The target is a STAS/SEC14 domain-containing protein from Sphingomonadales: MFTFIEDLPADVLGVEASGPITHEDYQKLIPRVDAMLGKGPIKALYIFNEGVTEFSPQAFWDDQVFTVRHWRDFSHLAIVSDVGWARLATRMFAPLFPAKLKLFRMDQLADAKAWIASAS

The starting design is a 91-residue minibinder: NRNIKAAERVIEILEKIKPSAGKKASEVISTAIRVAKRQLKLLKDAYENGDDGEDYKDLAFAFAFFLNKTLFIVVKILEEEDDDDDDDDDQ

Modelled complex:
């Protein structure tokens, strides 16, 4: 399930992922990204909670489609997680993404919010 | 090992398509091959040492996720090169 973080600057997309990730989660995410694209490149704060243990088959496909569609639409990504596979995947992807990517632990959430808010 | 064999197939696919890719796609594909080969070595070393704990499972899952998403990105970049009419010679 995606929970959207509302108390962030207007140019920052905030998402917390927890529990099972579903097709409906991506149905909510896509319109938010589309609305922000009219204002320029997006800054994102992604929180991957320890509860994220699986993707439904449809959500896995949706993640790939979303990634391809928005490959160049982000300028900065702050990834916040203590989840081992999420941190490993983030490090593997960092050299491939055009966005500036920074990885934080969950106890560094305030630092992540400060970094993404001031990123340019 | 299925994870190792799948990774070897993806690397082989990337190596086969790289020579016919344009400059931008070839750089992304080269970076993807380099990352994939490094992670494959780590996965093989862990497997040969009999590692089957959470660290191995995390590595295997992250690597599978990386490989699959990388293939989608490479296809997209290759399609962009085919549609790009401002691709000019050096000069």
């Amino acid at each position: 399930m995606f929970t959207f973080i509302e108390d962030l600057p207007a140019d920052v997309l905030g998402v917390e992922a927890s529990g099972p990730i579903t097709h409906e989660d991506y149905q909510k995410l896509i319109p938010r990204v589309d609305a922000m694209l009219g204002k320029g490149p997006i800054k994102a704060l992604y929180i991957f909670n320890e509860g994220v243990t699986e993707f439904s088959p449809q959500a896995f496909w949706d993640d790939q489609v979303f990634t391809v569609r928005h490959w160049r639409d982000f300028s900065h990504l702050a990834i916040v997680s203590d989840v081992g596979w999420a941190r490993l995947a983030t490090r593997m992807f960092a050299p491939l993404f055009p966005a500036k990517l920074k990885l934080f632990r969950m106890d560094q959430l305030a630092d992540a919010k400060a970094w993404i808010a001031s990123a340019s | 090992n299925r994870n190792i064999k799948a990774a070897e197939r993806v690397i082989e696919i990337l190596e086969k398509i790289k020579p016919s890719a344009g400059k931008k796609a070839s750089e992304v594909i080269s970076t993807a091959i380099r990352v994939a080969k490094r992670q494959l070595k780590l996965l093989k070393d862990a497997y040969e040492n009999g590692d089957d704990g959470e660290d191995y499972k995390d590595l295997a899952f992250a690597f599978a996720f990386f490989l699959n998403k990388t293939l989608f990105i490479v296809v997209k970049i290759l399609e962009e090169e085919d549609d790009d009419d401002d691709d000019d010679d050096d000069q």

The site is mostly helical and rich in hydrophobic side chains. Target Trp85, Leu88, Ala89, Met92, Phe93 and Leu96 form one stretch, while another, from Phe60 to Arg72, mixes aromatic and polar groups. The binder lays its third helix against both, with support from its second. All structures here, and all verdicts on whether a mutation helps binding, are computed rather than measured.

## Variant 1: F72L

After F72L, does the binder attach to the target better than before?

Prediction: No, about as before. Binder Phe72 rests against target Trp61, Gln64 and Val68. Leucine keeps the latter two, while binder Asn68 loses touch with target Phe60. The ring appears dispensable, and the starting design remains the incumbent, the best so far.

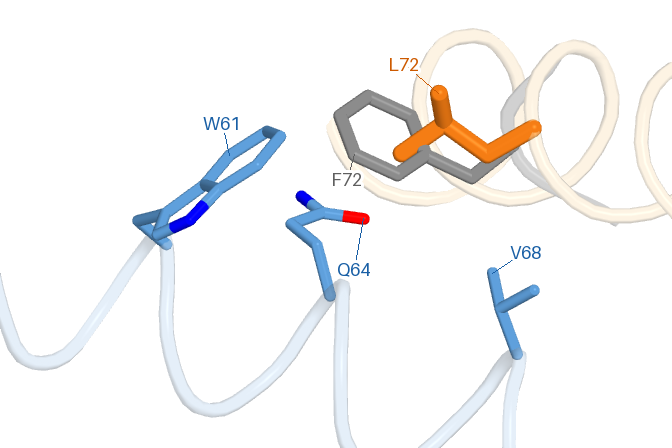
F72L beside target Trp61, Gln64 and Val68, with the old side chain gray, the new one orange and target residues blue. The close-ups each come from a single predicted structure, whose polar contacts are dashed; the text follows the consensus of the predictions, so the two can differ.

## Variant 2: Q39F/F66M

Is the Q39F/F66M variant worth pursuing for binding?

Prediction: No, it binds far worse. In the incumbent, binder Gln39 meets target Met92, and binder Phe66 covers target Met92, Phe93 and Leu96. The variant cannot be placed reliably on the target. Flexible methionine may replace the ring poorly, but either mutation could be responsible.

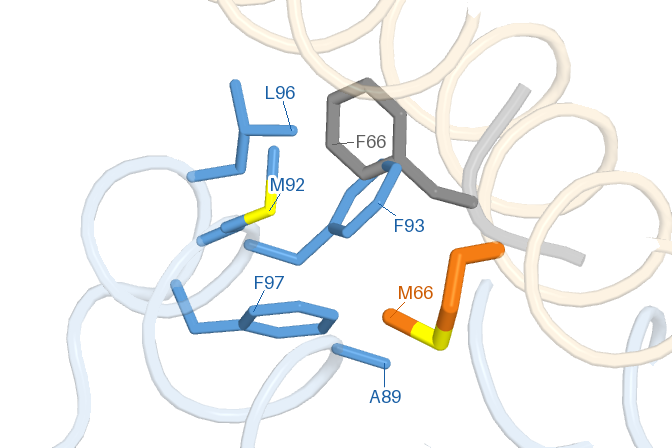
F66M with target Ala89, Met92, Phe93, Leu96 and Phe97.

## Variant 3: F65Q/F66Y

If F65Q/F66Y were adopted, would it be worth keeping?

Prediction: No, binding declines sharply. Binder Phe65 normally lies against target Phe60, next to binder Phe66 on its hydrophobic patch. Both mutations bring polar groups to these greasy surfaces, which may be why no dependable complex emerges. Their effects cannot be separated.

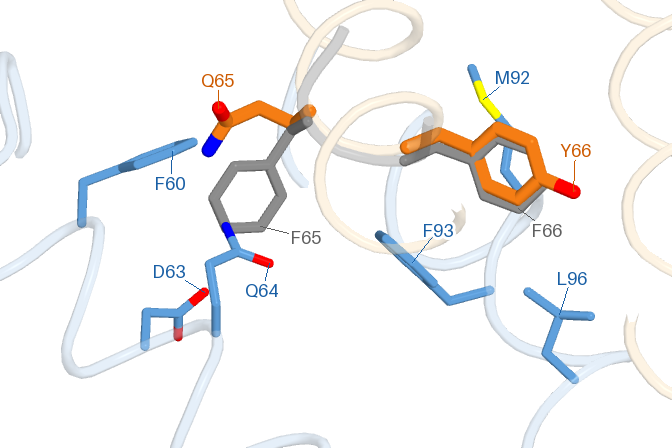
F65Q/F66Y with target Phe60, Asp63, Gln64, Met92, Phe93 and Leu96.

## Variant 4: K76Y

Where does the K76Y variant land relative to the incumbent?

Prediction: On par. Binder Lys76, late in the third helix, touches target Val68. Tyrosine keeps that contact and adds target Trp71, while binder Phe65 gains target Phe93. The extra packing brings no clear benefit, so lysine stays.

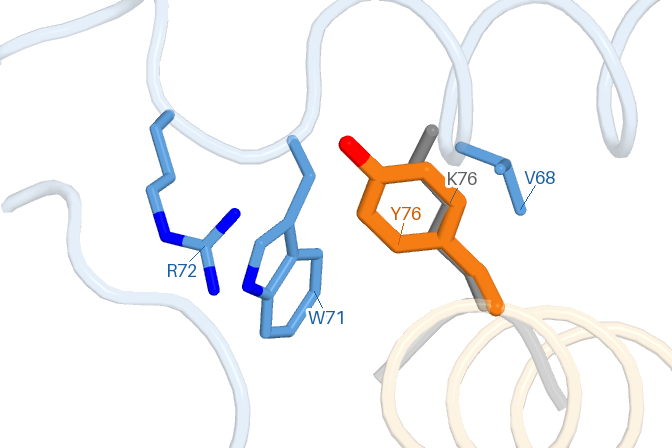
K76Y with target Val68, Trp71 and Arg72.

## Variant 5: A32K/F65A

Does A32K/F65A make the binder attach more firmly?

Prediction: No, it attaches much less well. A long, charged lysine replaces binder Ala32 beside target Leu96, and binder position 65 loses the ring that meets target Phe60. Either change could plausibly disrupt packing, and the variant has no convincing bound arrangement.

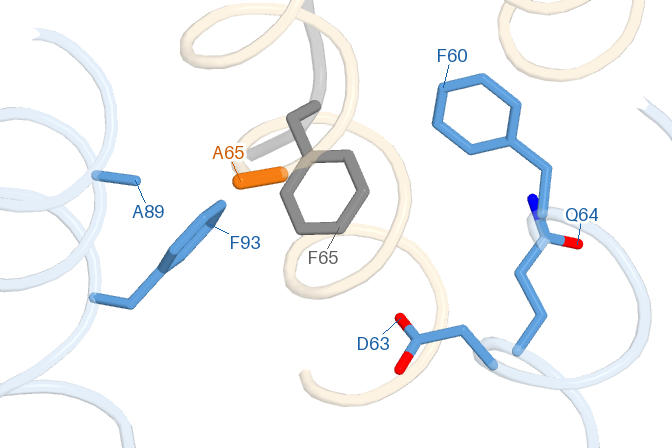
F65A with target Phe60, Asp63, Gln64, Ala89 and Phe93.

## Variant 6: Q39Y/F65W

Is Q39Y/F65W worth pursuing?

Prediction: Yes, it binds better. Binder Tyr39, in the second helix, meets target Met92 as glutamine does. Binder Trp65 extends beyond target Phe60 to Phe55, Asp63 and Gln64, and binder Ala62 gains target Met92. The broader indole ring may fill this surface better, though the pair alone cannot establish that. Both mutations enter the incumbent.

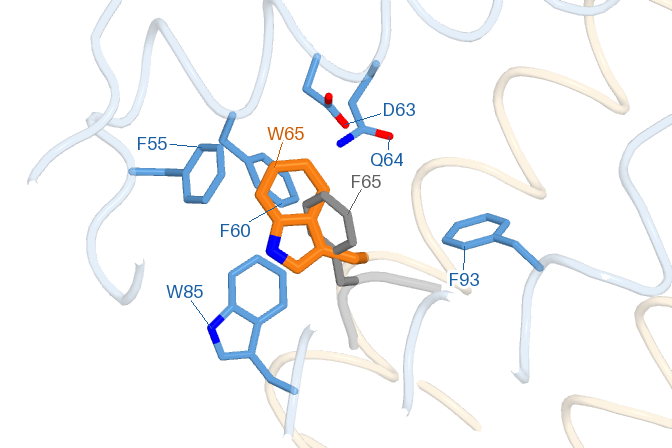
F65W with target Phe55, Phe60, Asp63, Gln64, Trp85 and Phe93.

## Variant 7: V28I/E80D

Would V28I/E80D be worth keeping for binding purposes?

Prediction: Not especially; binding barely changes. Binder Val28 only grazes target Leu96, whereas isoleucine reaches target Trp71. Shortening binder Glu80 to aspartate loses its salt bridge to target Arg72. The effects may cancel, or both may be minor. Neither mutation is retained.

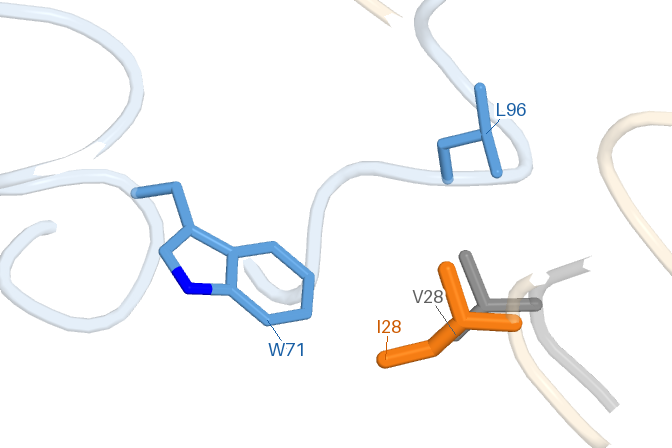
V28I with target Trp71 and Leu96.

## Variant 8: F72S/E80D

How does F72S/E80D stand against the incumbent?

Prediction: Level with it. Binder Ser72 trades the ring's packing against target Trp61, Gln64 and Val68 for a hydrogen bond to Gln64. Binder Asp80 again finds no lasting partner. Neither the ring nor the salt bridge seems essential, but the incumbent stays.

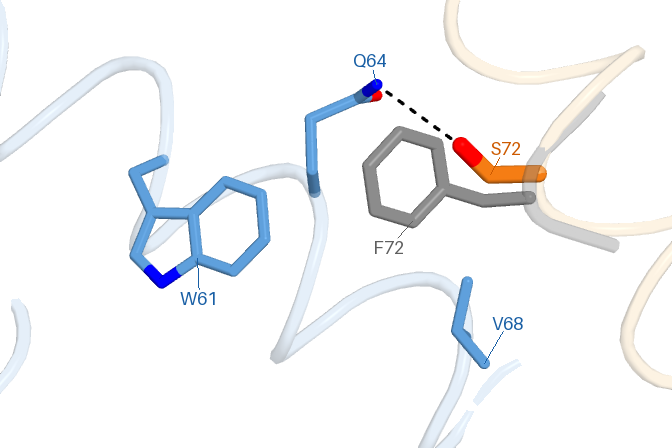
F72S with target Trp61, Gln64 and Val68.

## Variant 9: F61R

With F61R, does the binder hold the target better than before?

Prediction: Yes, it holds better. Both phenylalanine and arginine at binder position 61 lie against target Trp85, so the contacts alone do not explain the gain. Arginine may offer a favorable cation–π interaction with the indole while tolerating water better. Arg61 joins the incumbent.

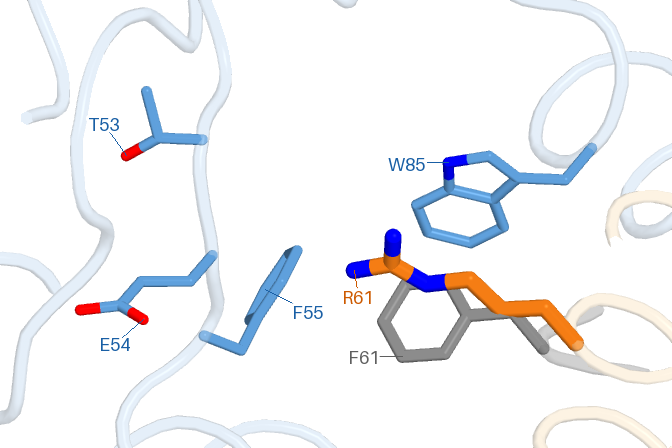
F61R with target Thr53, Glu54, Phe55 and Trp85.

## Variant 10: A62D

Does A62D merit further work?

Prediction: No, it binds far worse. Binder Ala62 nestles among target Trp85, Leu88, Ala89 and Met92. Aspartate would probably crowd this hydrophobic hollow and bury an unpaired charge, consistent with the lack of a trustworthy bound structure.

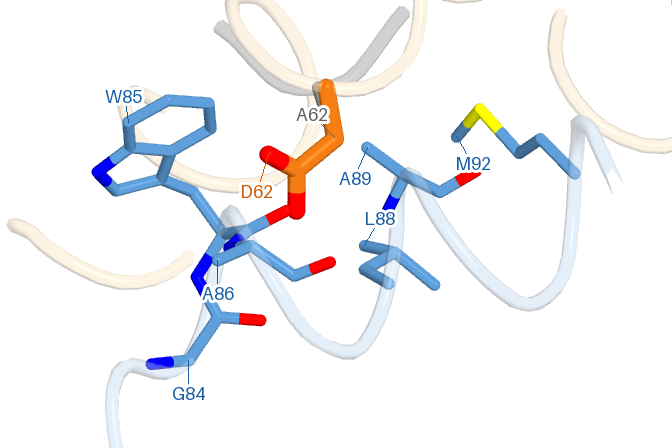
A62D, overlaid on the earlier design's pose, with target Gly84, Trp85, Ala86, Leu88, Ala89 and Met92.

## Variant 11: W65F

If W65F were adopted, would it earn its place?

Prediction: No, binding declines. In the incumbent, binder Trp65 spans target Phe55, Phe60, Asp63 and Trp85, while phenylalanine reaches only Phe60. Because binder Tyr39 stays, this reversal isolates a contribution from tryptophan, probably through its wider coverage.

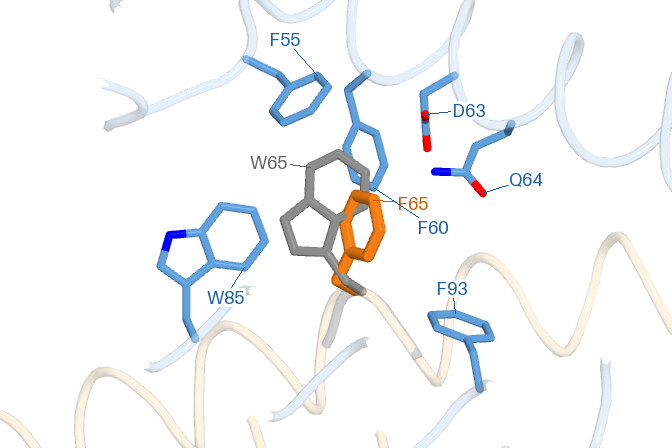
W65F with target Phe55, Phe60, Asp63, Gln64, Trp85 and Phe93.

## Variant 12: A62R

Where does A62R land relative to the incumbent?

Prediction: Far below it. Arginine replaces the binder's small methyl group amid target Trp85, Leu88, Ala89 and Met92, and no reliable placement results. Since both charges fare badly here, the likely problem is bulk or buried charge of either sign.

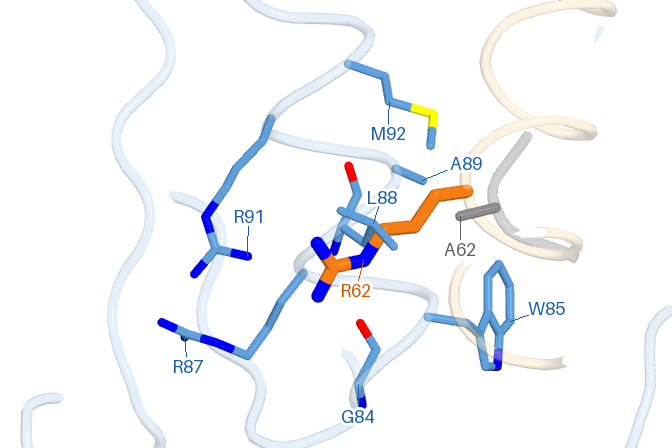
A62R, overlaid on the earlier design's pose, with target Gly84, Trp85, Arg87, Leu88, Ala89, Arg91 and Met92.

## Variant 13: D58S/R61Y

Does the binder attach better after D58S/R61Y?

Prediction: No, about as before. Binder Asp58 touches target Gly84 and Trp85, and serine keeps only Trp85. Binder Tyr61 meets that same tryptophan, as arginine does. The pair is tolerated, although one mutation could mask the other, and it is not carried forward.

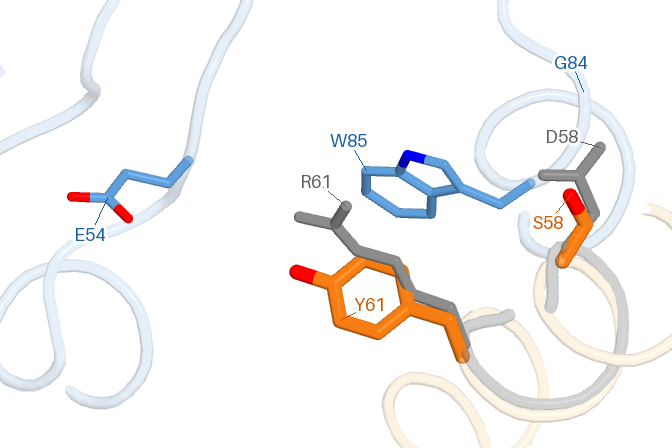
D58S/R61Y with target Glu54, Gly84 and Trp85.

## Variant 14: L59F/A62I

Is L59F/A62I worth pursuing for binding?

Prediction: No, it binds much worse. Binder Leu59 only skims target Leu88 and Met92, while binder Ala62 sits snugly against them. The variant's position on the target is uncertain. Isoleucine is uncharged, so size alone may be a problem at 62, though L59F could share the blame.

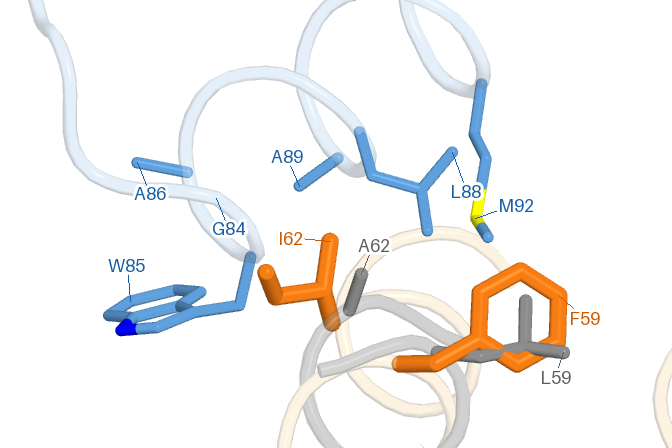
L59F/A62I, overlaid on the earlier design's pose, with target Gly84, Trp85, Ala86, Leu88, Ala89 and Met92.

## Variant 15: D58L

Would D58L be a mutation to keep?

Prediction: No, binding declines with it. Leucine preserves binder Asp58's contacts with target Gly84 and Trp85 and adds Leu88, but binder Lys69 loses its packing against target Thr67. A small polar residue may suit this spot, near the start of a target helix, better than extra hydrophobic surface does.

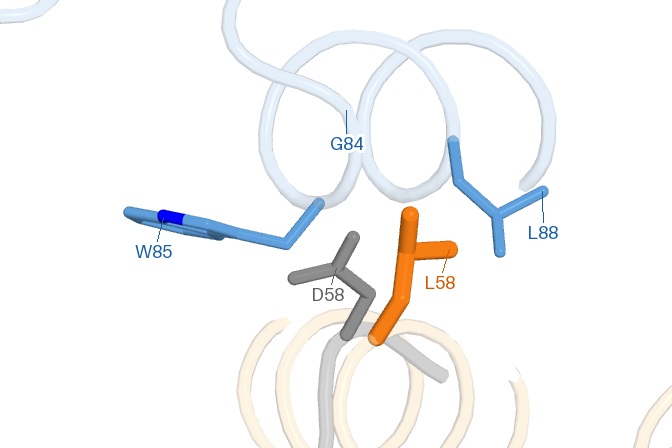
D58L with target Gly84, Trp85 and Leu88.

## Variant 16: F66L

How does F66L compare with the incumbent?

Prediction: It falls far below. Binder Phe66 bridges target Met92, Phe93 and Leu96, and with leucine no credible complex forms. This single mutation suggests that hydrophobicity is not enough and that the ring's size and flat shape matter, in keeping with both earlier pairs that replace it.

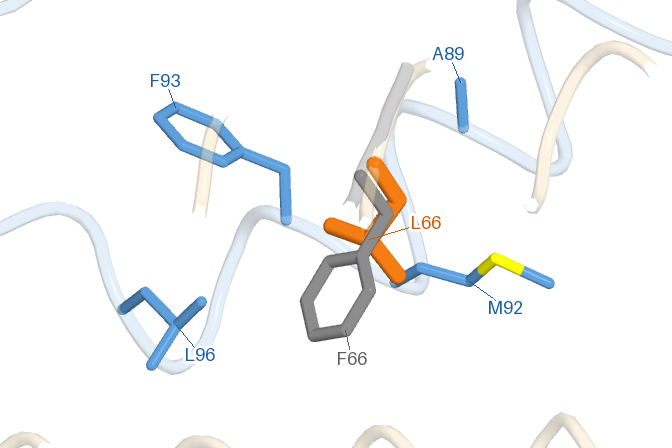
F66L with target Ala89, Met92, Phe93 and Leu96.

## Variant 17: L59E/E80G

Does L59E/E80G improve the binder's attachment?

Prediction: No, it attaches far less well. Binder Glu59 presses against target Leu88, which leucine only brushes, and binder Gly80 cannot pair with target Arg72. Binder Asn68 and Lys69 gain contacts with target Gln64, but binder Val35 and Asp58 lose target Pro95 and Gly84, respectively. Earlier variants tolerate losing the salt bridge, so the likelier causes are charge beside a hydrophobic patch or glycine loosening the helix.

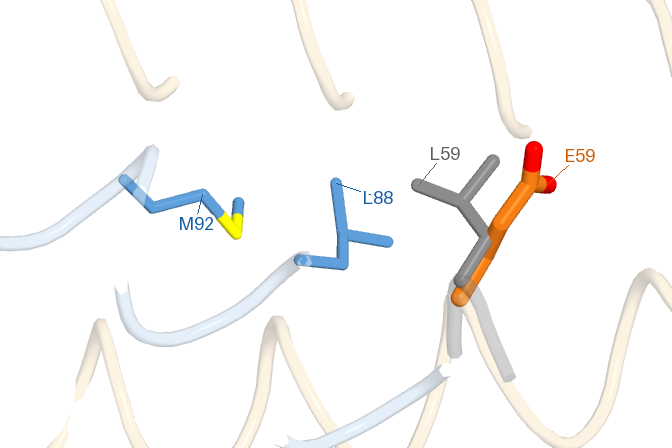
L59E with target Leu88 and Met92.

## Variant 18: I73Q

Is the I73Q variant worth taking further?

Prediction: No, it binds far worse. Binder Ile73 fits against target Thr67, Trp71 and Phe97. Glutamine keeps Thr67 but exchanges the other two for target Phe93. Binder Ile77 also loses target Trp71, although binder Trp65 gains target Ala89. The polar amide probably loosens hydrophobic packing at this end of the helix.

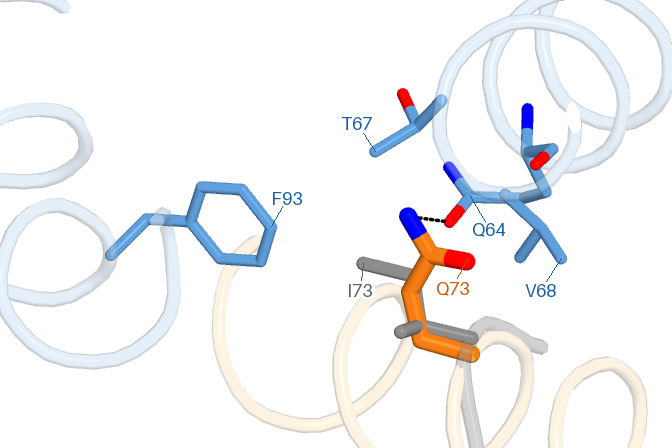
I73Q, with the old binder overlaid on the new pose, beside target Gln64, Thr67, Val68 and Phe93.

## Variant 19: D58H

If D58H were adopted, would it be worth keeping?

Prediction: No, binding declines steeply. Histidine at binder position 58 touches target Gly84 and Trp85 just as aspartate does, so the contacts leave the drop unexplained. Taken with the leucine and serine variants, it hints that bulk is unwelcome here.

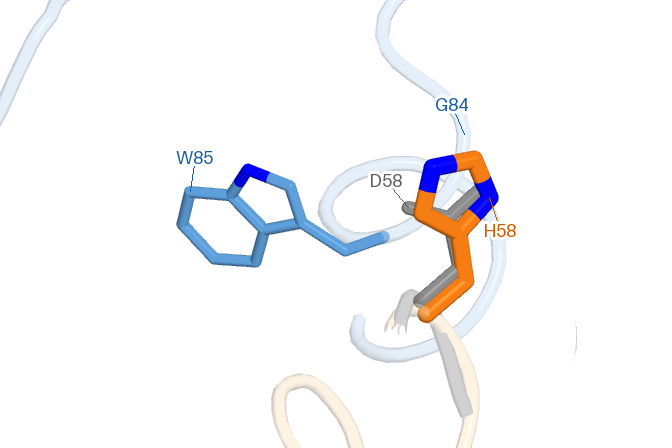
D58H with target Gly84 and Trp85.

## The resulting design

The best design carries Q39Y/F61R/F65W. It is predicted to bind far better than the starting design, and its interface is modelled with confidence.

Its sequence is: NRNIKAAERVIEILEKIKPSAGKKASEVISTAIRVAKRYLKLLKDAYENGDDGEDYKDLARAFAWFLNKTLFIVVKILEEEDDDDDDDDDQ

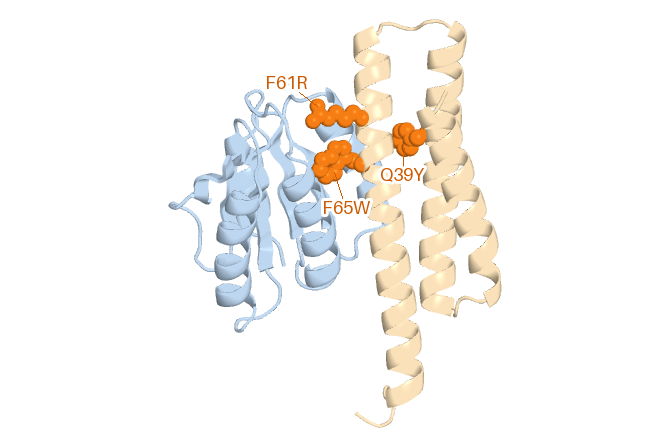
The final complex, with the target pale blue, the binder pale orange and the Q39Y/F61R/F65W side chains as orange spheres.

## What does this target want from a binder?

The predictions favor a helix with a closely fitted hydrophobic core at binder positions 62, 65, 66 and 73. That means a tiny alanine at 62 between target Trp85 and Met92, a broad tryptophan at 65 reaching target Phe55 and Phe60, phenylalanine at 66 over target Met92, Phe93 and Leu96, and a nonpolar isoleucine at 73 against target Trp71 and Phe97.

Around that core, they favor a small polar residue at binder position 58 and arginine over phenylalanine at 61, both beside target Trp85. Binder Lys69 forms a modelled salt bridge with target Asp63, and binder Tyr39 rests on target Met92, but neither is tested alone. Binder positions 72, 76 and 80 appear more forgiving.

The predictions argue against bulk or charge at binder position 62, larger residues at 58, a smaller side chain at 65, replacing the phenylalanine at 66, a polar residue at 73, and the L59E/E80G pair. Added contacts alone do not reliably improve predicted binding; the side chain also has to suit the shape and polarity of the surface it meets.